# An antibody Fv against an Hsp20 family protein

## The starting design and how it sits

We begin with an antibody Fv modelled against an Hsp20/alpha crystallin family protein from Acidobacteriota. Every structure and outcome here is a computed prediction, untested at the bench.

The target: MARSINRHFQFVGSSKDVRSGQLWYPAADVYQTPDGWVVKVELAGVSAEDVEIEIDGNVLHIAGCRKDRSCSTGVSYQQMEISYSNFEKTLKFPAIIDGAQVEHEFENGLLIIHLHKRS

The starting design: VH: QVQLVQSGAEVKKPGSSVKVSCKASGGTDSRGSVSWVRQAPGQGLEYLGYIIPSYGYTNYNEKFKGRVTITADKSTSTAYMELSSLRSEDTAVYYCARLSRRIRLNKPPRLVWGQGTMVTVSS VL: DVVMTQSPLSLPVTLGQPASISCRSSQSLVSSFGFTYLNWFQQRPGQSPRRLIYKVSNRDSGVPDRFSGSGSGTDFTLKISRVEAEDVGVYYCMQDFEIIRTFGQGTKLEIK

Backbone model:
Amino acid sequence: MARSINRHFQFVGSSKDVRSGQLWYPAADVYQTPDGWVVKVELAGVSAEDVEIEIDGNVLHIAGCRKDRSCSTGVSYQQMEISYSNFEKTLKFPAIIDGAQVEHEFENGLLIIHLHKRS
Amino acid sequence: QVQLVQSGAEVKKPGSSVKVSCKASGGTDSRGSVSWVRQAPGQGLEYLGYIIPSYGYTNYNEKFKGRVTITADKSTSTAYMELSSLRSEDTAVYYCARLSRRIRLNKPPRLVWGQGTMVTVSS
Amino acid sequence: DVVMTQSPLSLPVTLGQPASISCRSSQSLVSSFGFTYLNWFQQRPGQSPRRLIYKVSNRDSGVPDRFSGSGSGTDFTLKISRVEAEDVGVYYCMQDFEIIRTFGQGTKLEIK
């Protein structure tokens, strides 16, 4: 059974402070576990080396860039909808997550972040 | 990178208090949690507790609860550890350590130590 | 409290020879996600501690590859494949599993 999204979570984007068309905001799911949280972020086409995570109190901030690594000569772009630019995602939790054990997996375009409360 | 500079050595009488400072300077990552660890002469390391400076959130080792207070001043990037009701067994070198909050994937957060502050408690 | 027990407490070693330090925790250091939170620190004479190994077997930045860590659950080992003069000091294991961390007693490594 899928968990319902908790209303305590809020998206705290920086779209007001970014240049138009240069920042994208990836989709994310948040699951509560018995001893913490799991966050899944949709980052298709992003390399792990281009991702940075920061935790400050009850805030999880994820930032990076998606680079267009296509090496195409003699092509004419007909439709361009994929954002190849900087991204960020900010999630505010109902509890302090700073000091938690933080682990991550990056596979198949998903960044999975495990936040585990210390005993 | 970030450096932690602690206040100088102190000589204290039993029953008094000491407050050790730990100032972060240099580098771009000064927002990490600050832990305090002590080492009595010829002895091992003992964890006192930590602070999350942005929130003022603290946790203390139960052995020192009631005598230790850890604080931070975000405007000066300085953390403080105060130990009250000093005893001779509190004679030790006191270290601060900062753990970076910034995580690049597949790398550990940076851990930086202060130089240590000798606190001597004697009559 | 998680009690961390090291052996030996004193380790005289001939230059160029291997060294091995054991650490045992009073309880498992494995999280529900399967990660094990055991770190190793080095303290050279007159210096602050330095992290060598995190999460059992991962070397910190700038740590030579002659240092390696292994173990699982409650039993852990730090190995130095070839001891150099600069390796003199005290080595501590530490559990990073609980809010309040605890250290082993330390192992003093000396050159014979």

Numbering runs sequentially along each chain, rather than by an antibody scheme.

Heavy-chain CDR-H3 lies along a target strand. Its Ile103 pairs backbones with target Ile53, its Leu105 nestles among largely hydrophobic residues, and its arginines meet acidic side chains. CDR-H2 sits near target Asp56, Ile96 and Asp98. The light-chain loops cover target Gln101, Glu103, His114 and His116, and reach the tail at Arg118 and Ser119.

## CDR-L1 and the heavy-chain loops

Our first variant carries light-chain S31N, in CDR-L1, and predicted binding is stronger than at the start. The serine rests against target His116, whereas the asparagine hydrogen-bonds to target Gln101. The longer amide probably reaches a polar partner that serine cannot. This variant becomes the running best.

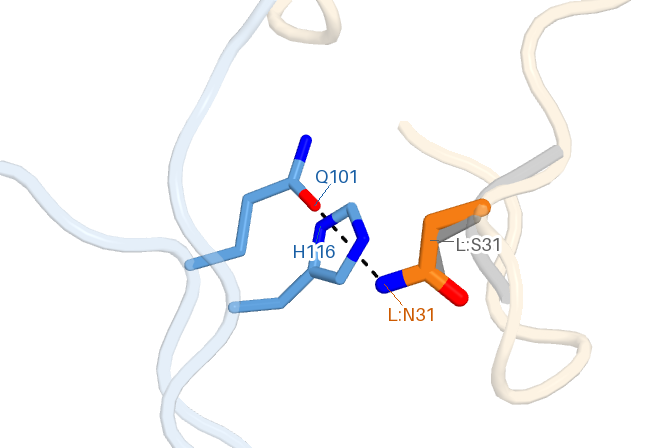
Light-chain S31N, with the old side chain in gray, the new one in orange, and target Gln101 and His116 in blue. Throughout, dashed lines are the polar contacts of just the one model drawn; the description keeps to bonds found in a majority of the models.

Next we add heavy-chain Y55V in CDR-H2 and heavy-chain R101N in CDR-H3. Predicted affinity is higher, and both are kept. The valine retains tyrosine's contact with target Gly57 but loses Ile96 and a hydrogen bond to Asn58. The asparagine gives up arginine's side-chain packing and its salt bridge to target Asp56, while preserving the hydrogen bonds to the backbone of target Ile55. Nearby, heavy-chain Arg104 gains a salt bridge to target Glu52. Smaller side chains may let the loops settle more comfortably, though we cannot credit either mutation alone.

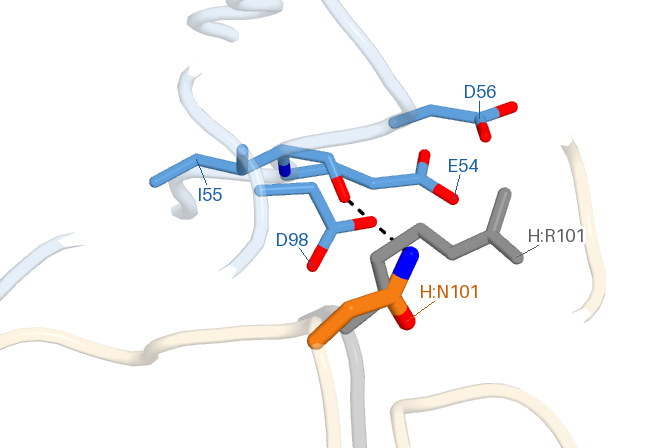
Heavy-chain R101N beside target Glu54, Ile55, Asp56 and Asp98.

Back in CDR-L1, light-chain N31L leaves predicted affinity about level with the running best. Leucine lies against target Gln101 and His116 without asparagine's hydrogen bonds, and backbone bonds shift elsewhere. Nonpolar contact may make up for the lost polar bonding. We keep the asparagine.

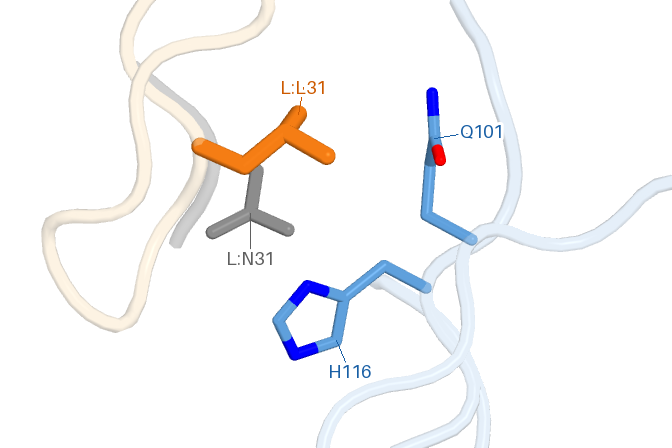
Light-chain N31L with target Gln101 and His116.

One position along, light-chain S32Y makes no clear difference to predicted binding. Serine's hydrogen bond to target Asp35 gives way to a ring lying against target Thr33, Pro34 and His116. It looks like an even trade, and the serine stays.

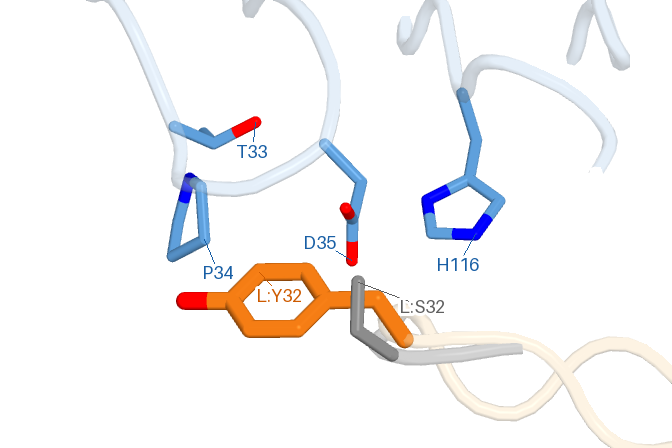
Light-chain S32Y among target Thr33, Pro34, Asp35 and His116.

## The acidic patch and the target's tail

Now consider heavy-chain R31K in CDR-H1, heavy-chain Y57E in CDR-H2 and light-chain I99K in CDR-L3. Together they give stronger predicted binding, and all three enter the running best.

At heavy-chain position 31, the salt bridge moves from target Glu54 to Asp56. Heavy-chain Glu57 only grazes target Ile96, where the tyrosine rested, and heavy-chain Val55 takes up that hydrophobic contact. Heavy-chain Ser54 switches its hydrogen bond from target Asp56 to Asp98. Light-chain Lys99 still lies against target Arg118 but loses the backbone pairing with Ser119. The rearrangement around the acidic patch may be what helps, but these contacts do not single out a cause.

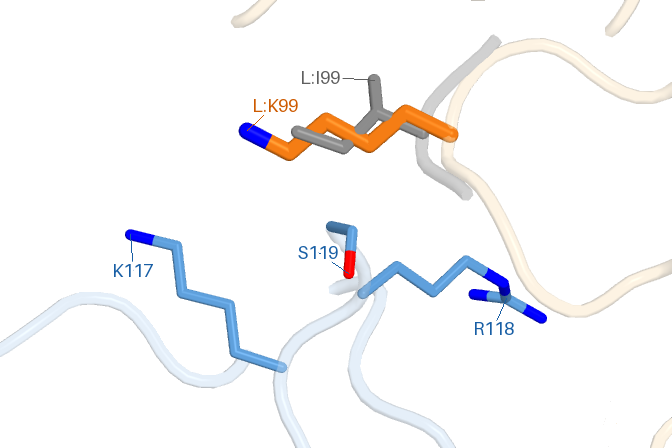
Light-chain I99K near target Lys117, Arg118 and Ser119.

With light-chain R101S, in CDR-L3, predicted affinity is essentially unchanged. Serine removes a positive charge close to target Arg118, which should ease repulsion. However, it also loses contact with that residue, and light-chain Asp96 loses its salt bridge there. The effects plausibly cancel, and we retain the arginine.

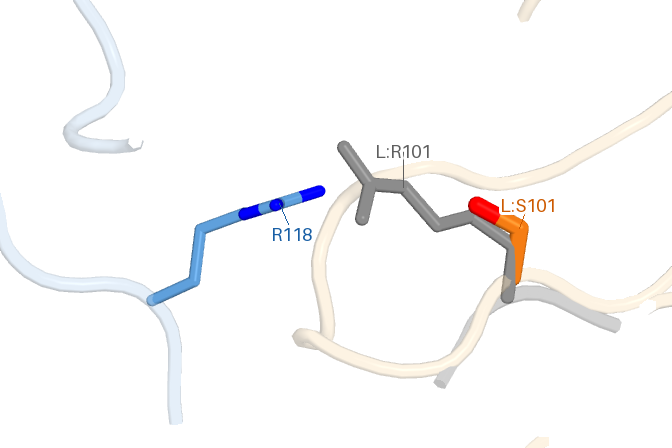
Light-chain R101S and target Arg118.

The next variant combines heavy-chain S54K in CDR-H2 with light-chain F33Y in CDR-L1 and K55S in CDR-L2. Predicted binding holds steady, so none is adopted. The new lysine replaces a hydrogen bond to target Asp98 with a salt bridge to Asp56, while the new serine forfeits a salt bridge to target Glu103. The tyrosine stays against target His114 and His116, exchanging Val38 for Thr33. A gain in one place could be masking a loss in another.

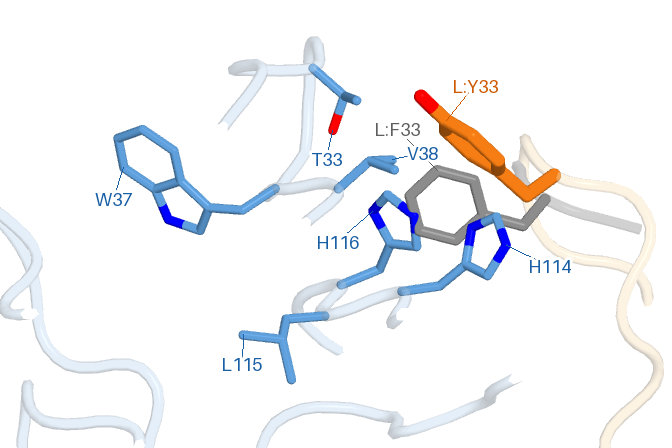
Light-chain F33Y with surrounding target residues, including Thr33, Val38, His114 and His116.

## Around target Gln101 and Arg118

Pairing heavy-chain E57D with light-chain N31I yields much the same predicted affinity, and neither is kept. In CDR-H2, the shorter acid loses an already faint contact with target Ile96. In CDR-L1, isoleucine touches target His116 but cannot form asparagine's hydrogen bond to Gln101. Taken with the leucine variant, this suggests that asparagine's advantage over serine may owe something to size as well as hydrogen bonding.

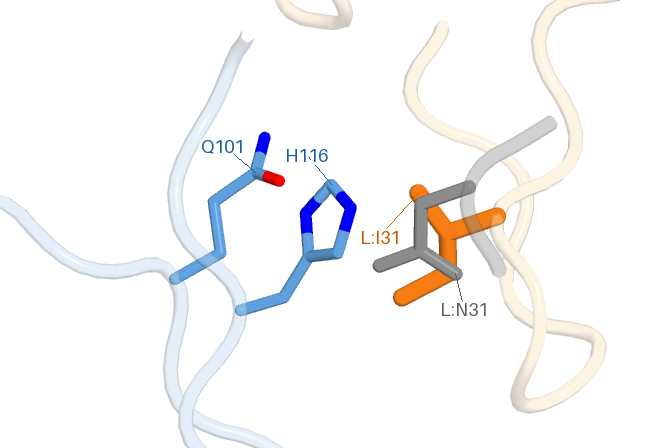
Light-chain N31I beside target Gln101 and His116.

Light-chain Y37L, in CDR-L1, is about neutral for predicted binding. Leucine maintains contact with target Gln101 but loses tyrosine's packing and hydrogen bond at Glu103, while heavy-chain Ile52 picks up target Gly99. The hydroxyl seems dispensable, perhaps because light-chain Lys55 still pairs with that glutamate. Tyrosine remains in the running best.

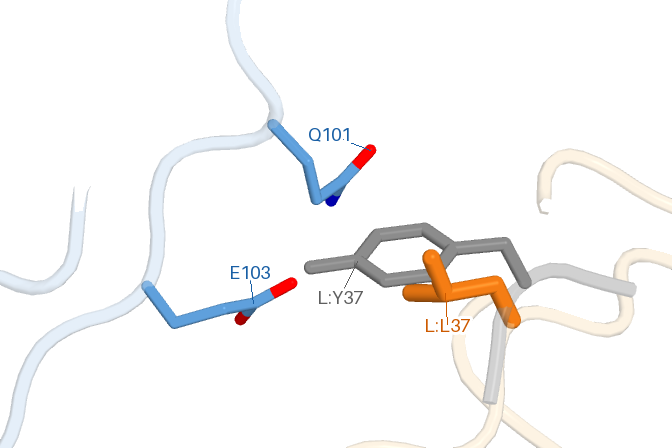
Light-chain Y37L with target Gln101 and Glu103.

In CDR-L3, light-chain E98Q hardly moves predicted affinity and is set aside. Acid and amide alike only brush target Arg118 and Ser119. Removing the charge probably costs little because the glutamate forms no steady salt bridge in the first place.

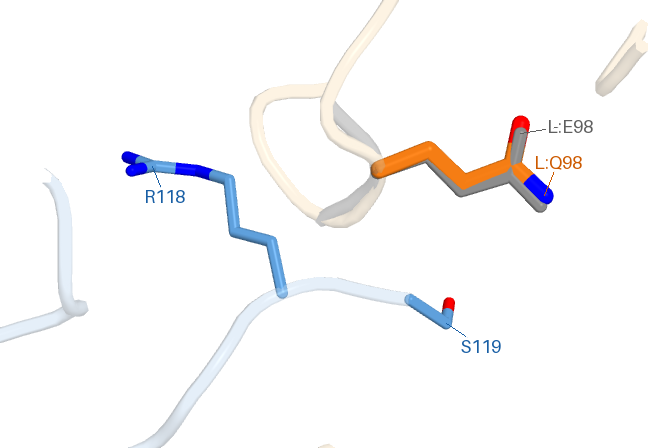
Light-chain E98Q near target Arg118 and Ser119.

Next door, light-chain F97L also matches the running best in predicted binding. The phenylalanine makes only glancing contact with target Gln101, Arg118 and Ser119. Leucine shows a backbone hydrogen bond to target Gln101, but that bond comes and goes in variants with phenylalanine too, so it is unlikely to need this side chain. We stay with phenylalanine.

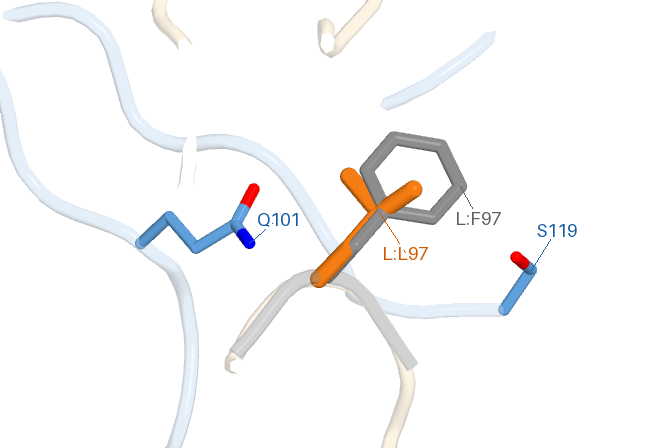
Light-chain F97L alongside target Gln101 and Ser119.

## The target's strands and the CDR-H3 flank

Here we combine heavy-chain I52K in CDR-H2, heavy-chain R104W in CDR-H3 and light-chain F33L in CDR-L1. Predicted affinity is about the same, and none carries forward. The lysine adds a hydrogen bond to the backbone of target Asp98. Tryptophan spreads over target Asp50, Val51 and Glu52 and hydrogen-bonds to that glutamate, where arginine now makes little contact. On the other side, leucine keeps target His114 and His116 but loses Val38, and heavy-chain Ile103 loses target Val102. Lost hydrophobic packing may offset the new contacts.

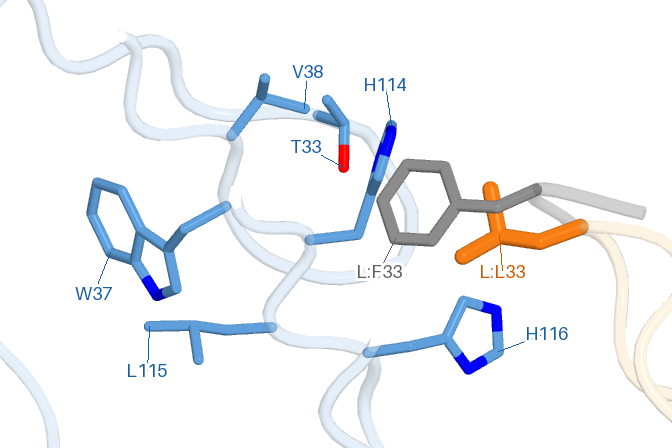
Light-chain F33L amid target residues including Val38, His114 and His116.

For light-chain F35N in CDR-L1 with light-chain R101T in CDR-L3, predicted binding is neither clearly stronger nor weaker. Asparagine gains a hydrogen bond to target Glu103, where phenylalanine simply rests, but light-chain Lys55 loses its salt bridge there. Threonine, like serine earlier, gives up both the contact and the likely repulsion at target Arg118. These exchanges appear to balance, and the running best stands.

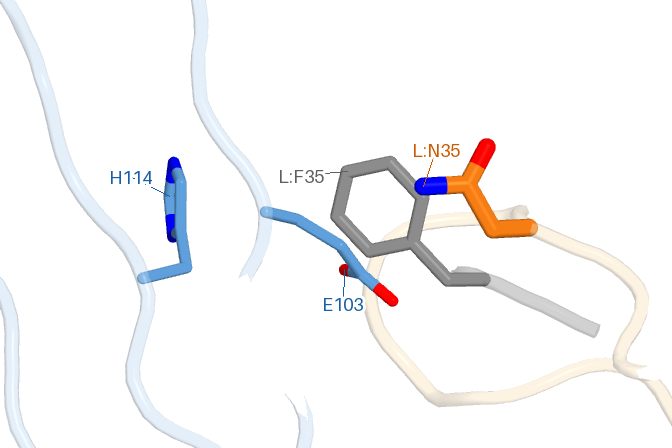
Light-chain F35N with target Glu103 and His114.

Heavy-chain N106G, in CDR-H3, brings no appreciable change in predicted affinity and is not kept. Asparagine lies against target Ala48 and Glu49, whereas glycine only skims Ala48 and His104. Heavy-chain Leu105 also loses a backbone hydrogen bond to target His104. The contacts do not explain why these losses are tolerated.

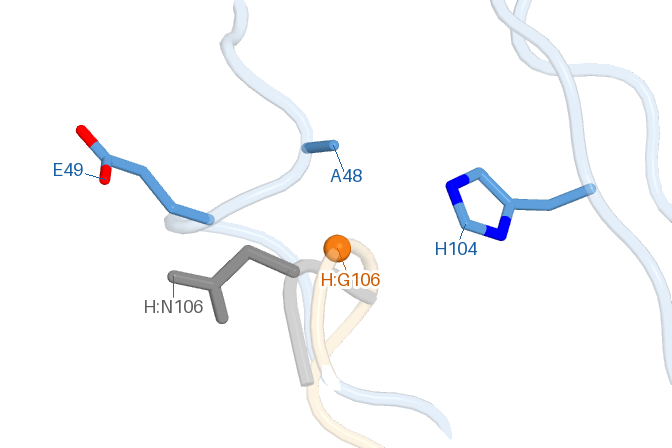
Heavy-chain N106G near target Ala48, Glu49 and His104.

## The whole interface

The overall best design carries heavy-chain R31K, Y55V, Y57E and R101N, with light-chain S31N and I99K. Its predicted binding is far stronger than that of the starting design, and confidence in its modelled interface is moderate.

The final design: VH: QVQLVQSGAEVKKPGSSVKVSCKASGGTDSKGSVSWVRQAPGQGLEYLGYIIPSVGETNYNEKFKGRVTITADKSTSTAYMELSSLRSEDTAVYYCARLSNRIRLNKPPRLVWGQGTMVTVSS VL: DVVMTQSPLSLPVTLGQPASISCRSSQSLVNSFGFTYLNWFQQRPGQSPRRLIYKVSNRDSGVPDRFSGSGSGTDFTLKISRVEAEDVGVYYCMQDFEKIRTFGQGTKLEIK

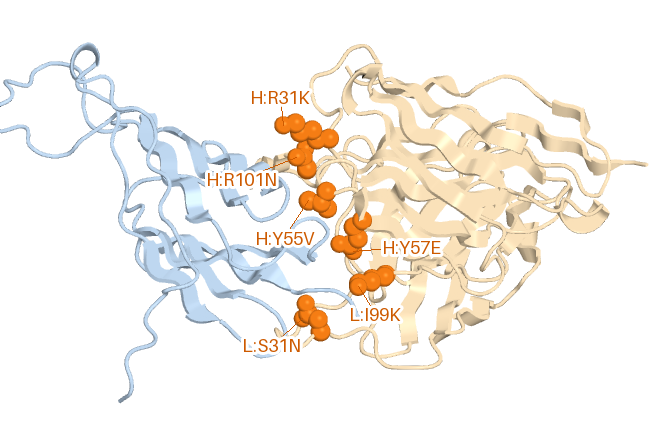
The whole final complex, with the target in pale blue, the binder in pale orange, and side chains that differ from the start as orange spheres.

So what does this target want? The predictions favor a CDR-H3 whose backbone pairs with target Ile55, Ile53 and Val51, through heavy-chain Asn101, Ile103 and Leu105. The latter two also supply hydrophobic packing, though neither is mutated here, so their importance is inferred from structure. Beside them, the favored combination places heavy-chain Lys31 at target Asp56, a compact hydrophobic heavy-chain Val55 at target Ile96, and an acid at heavy-chain position 57.

On the light-chain side, the predictions favor asparagine over serine at position 31, with similarly sized nonpolar residues doing about as well. Light-chain position 33 accommodates an aromatic ring or leucine against target His114 and His116, and target Glu103 accepts several arrangements of polar partners.

No variant is clearly weaker in predicted binding, so advice on what to avoid is tentative. Be wary of restoring the bulky heavy-chain tyrosines at 55 and 57 or the arginine at 101, although each is replaced only alongside other mutations. And avoid counting on extra aromatic bulk, or on removing charges near target Arg118, since the variants that do so leave predicted affinity about where it is.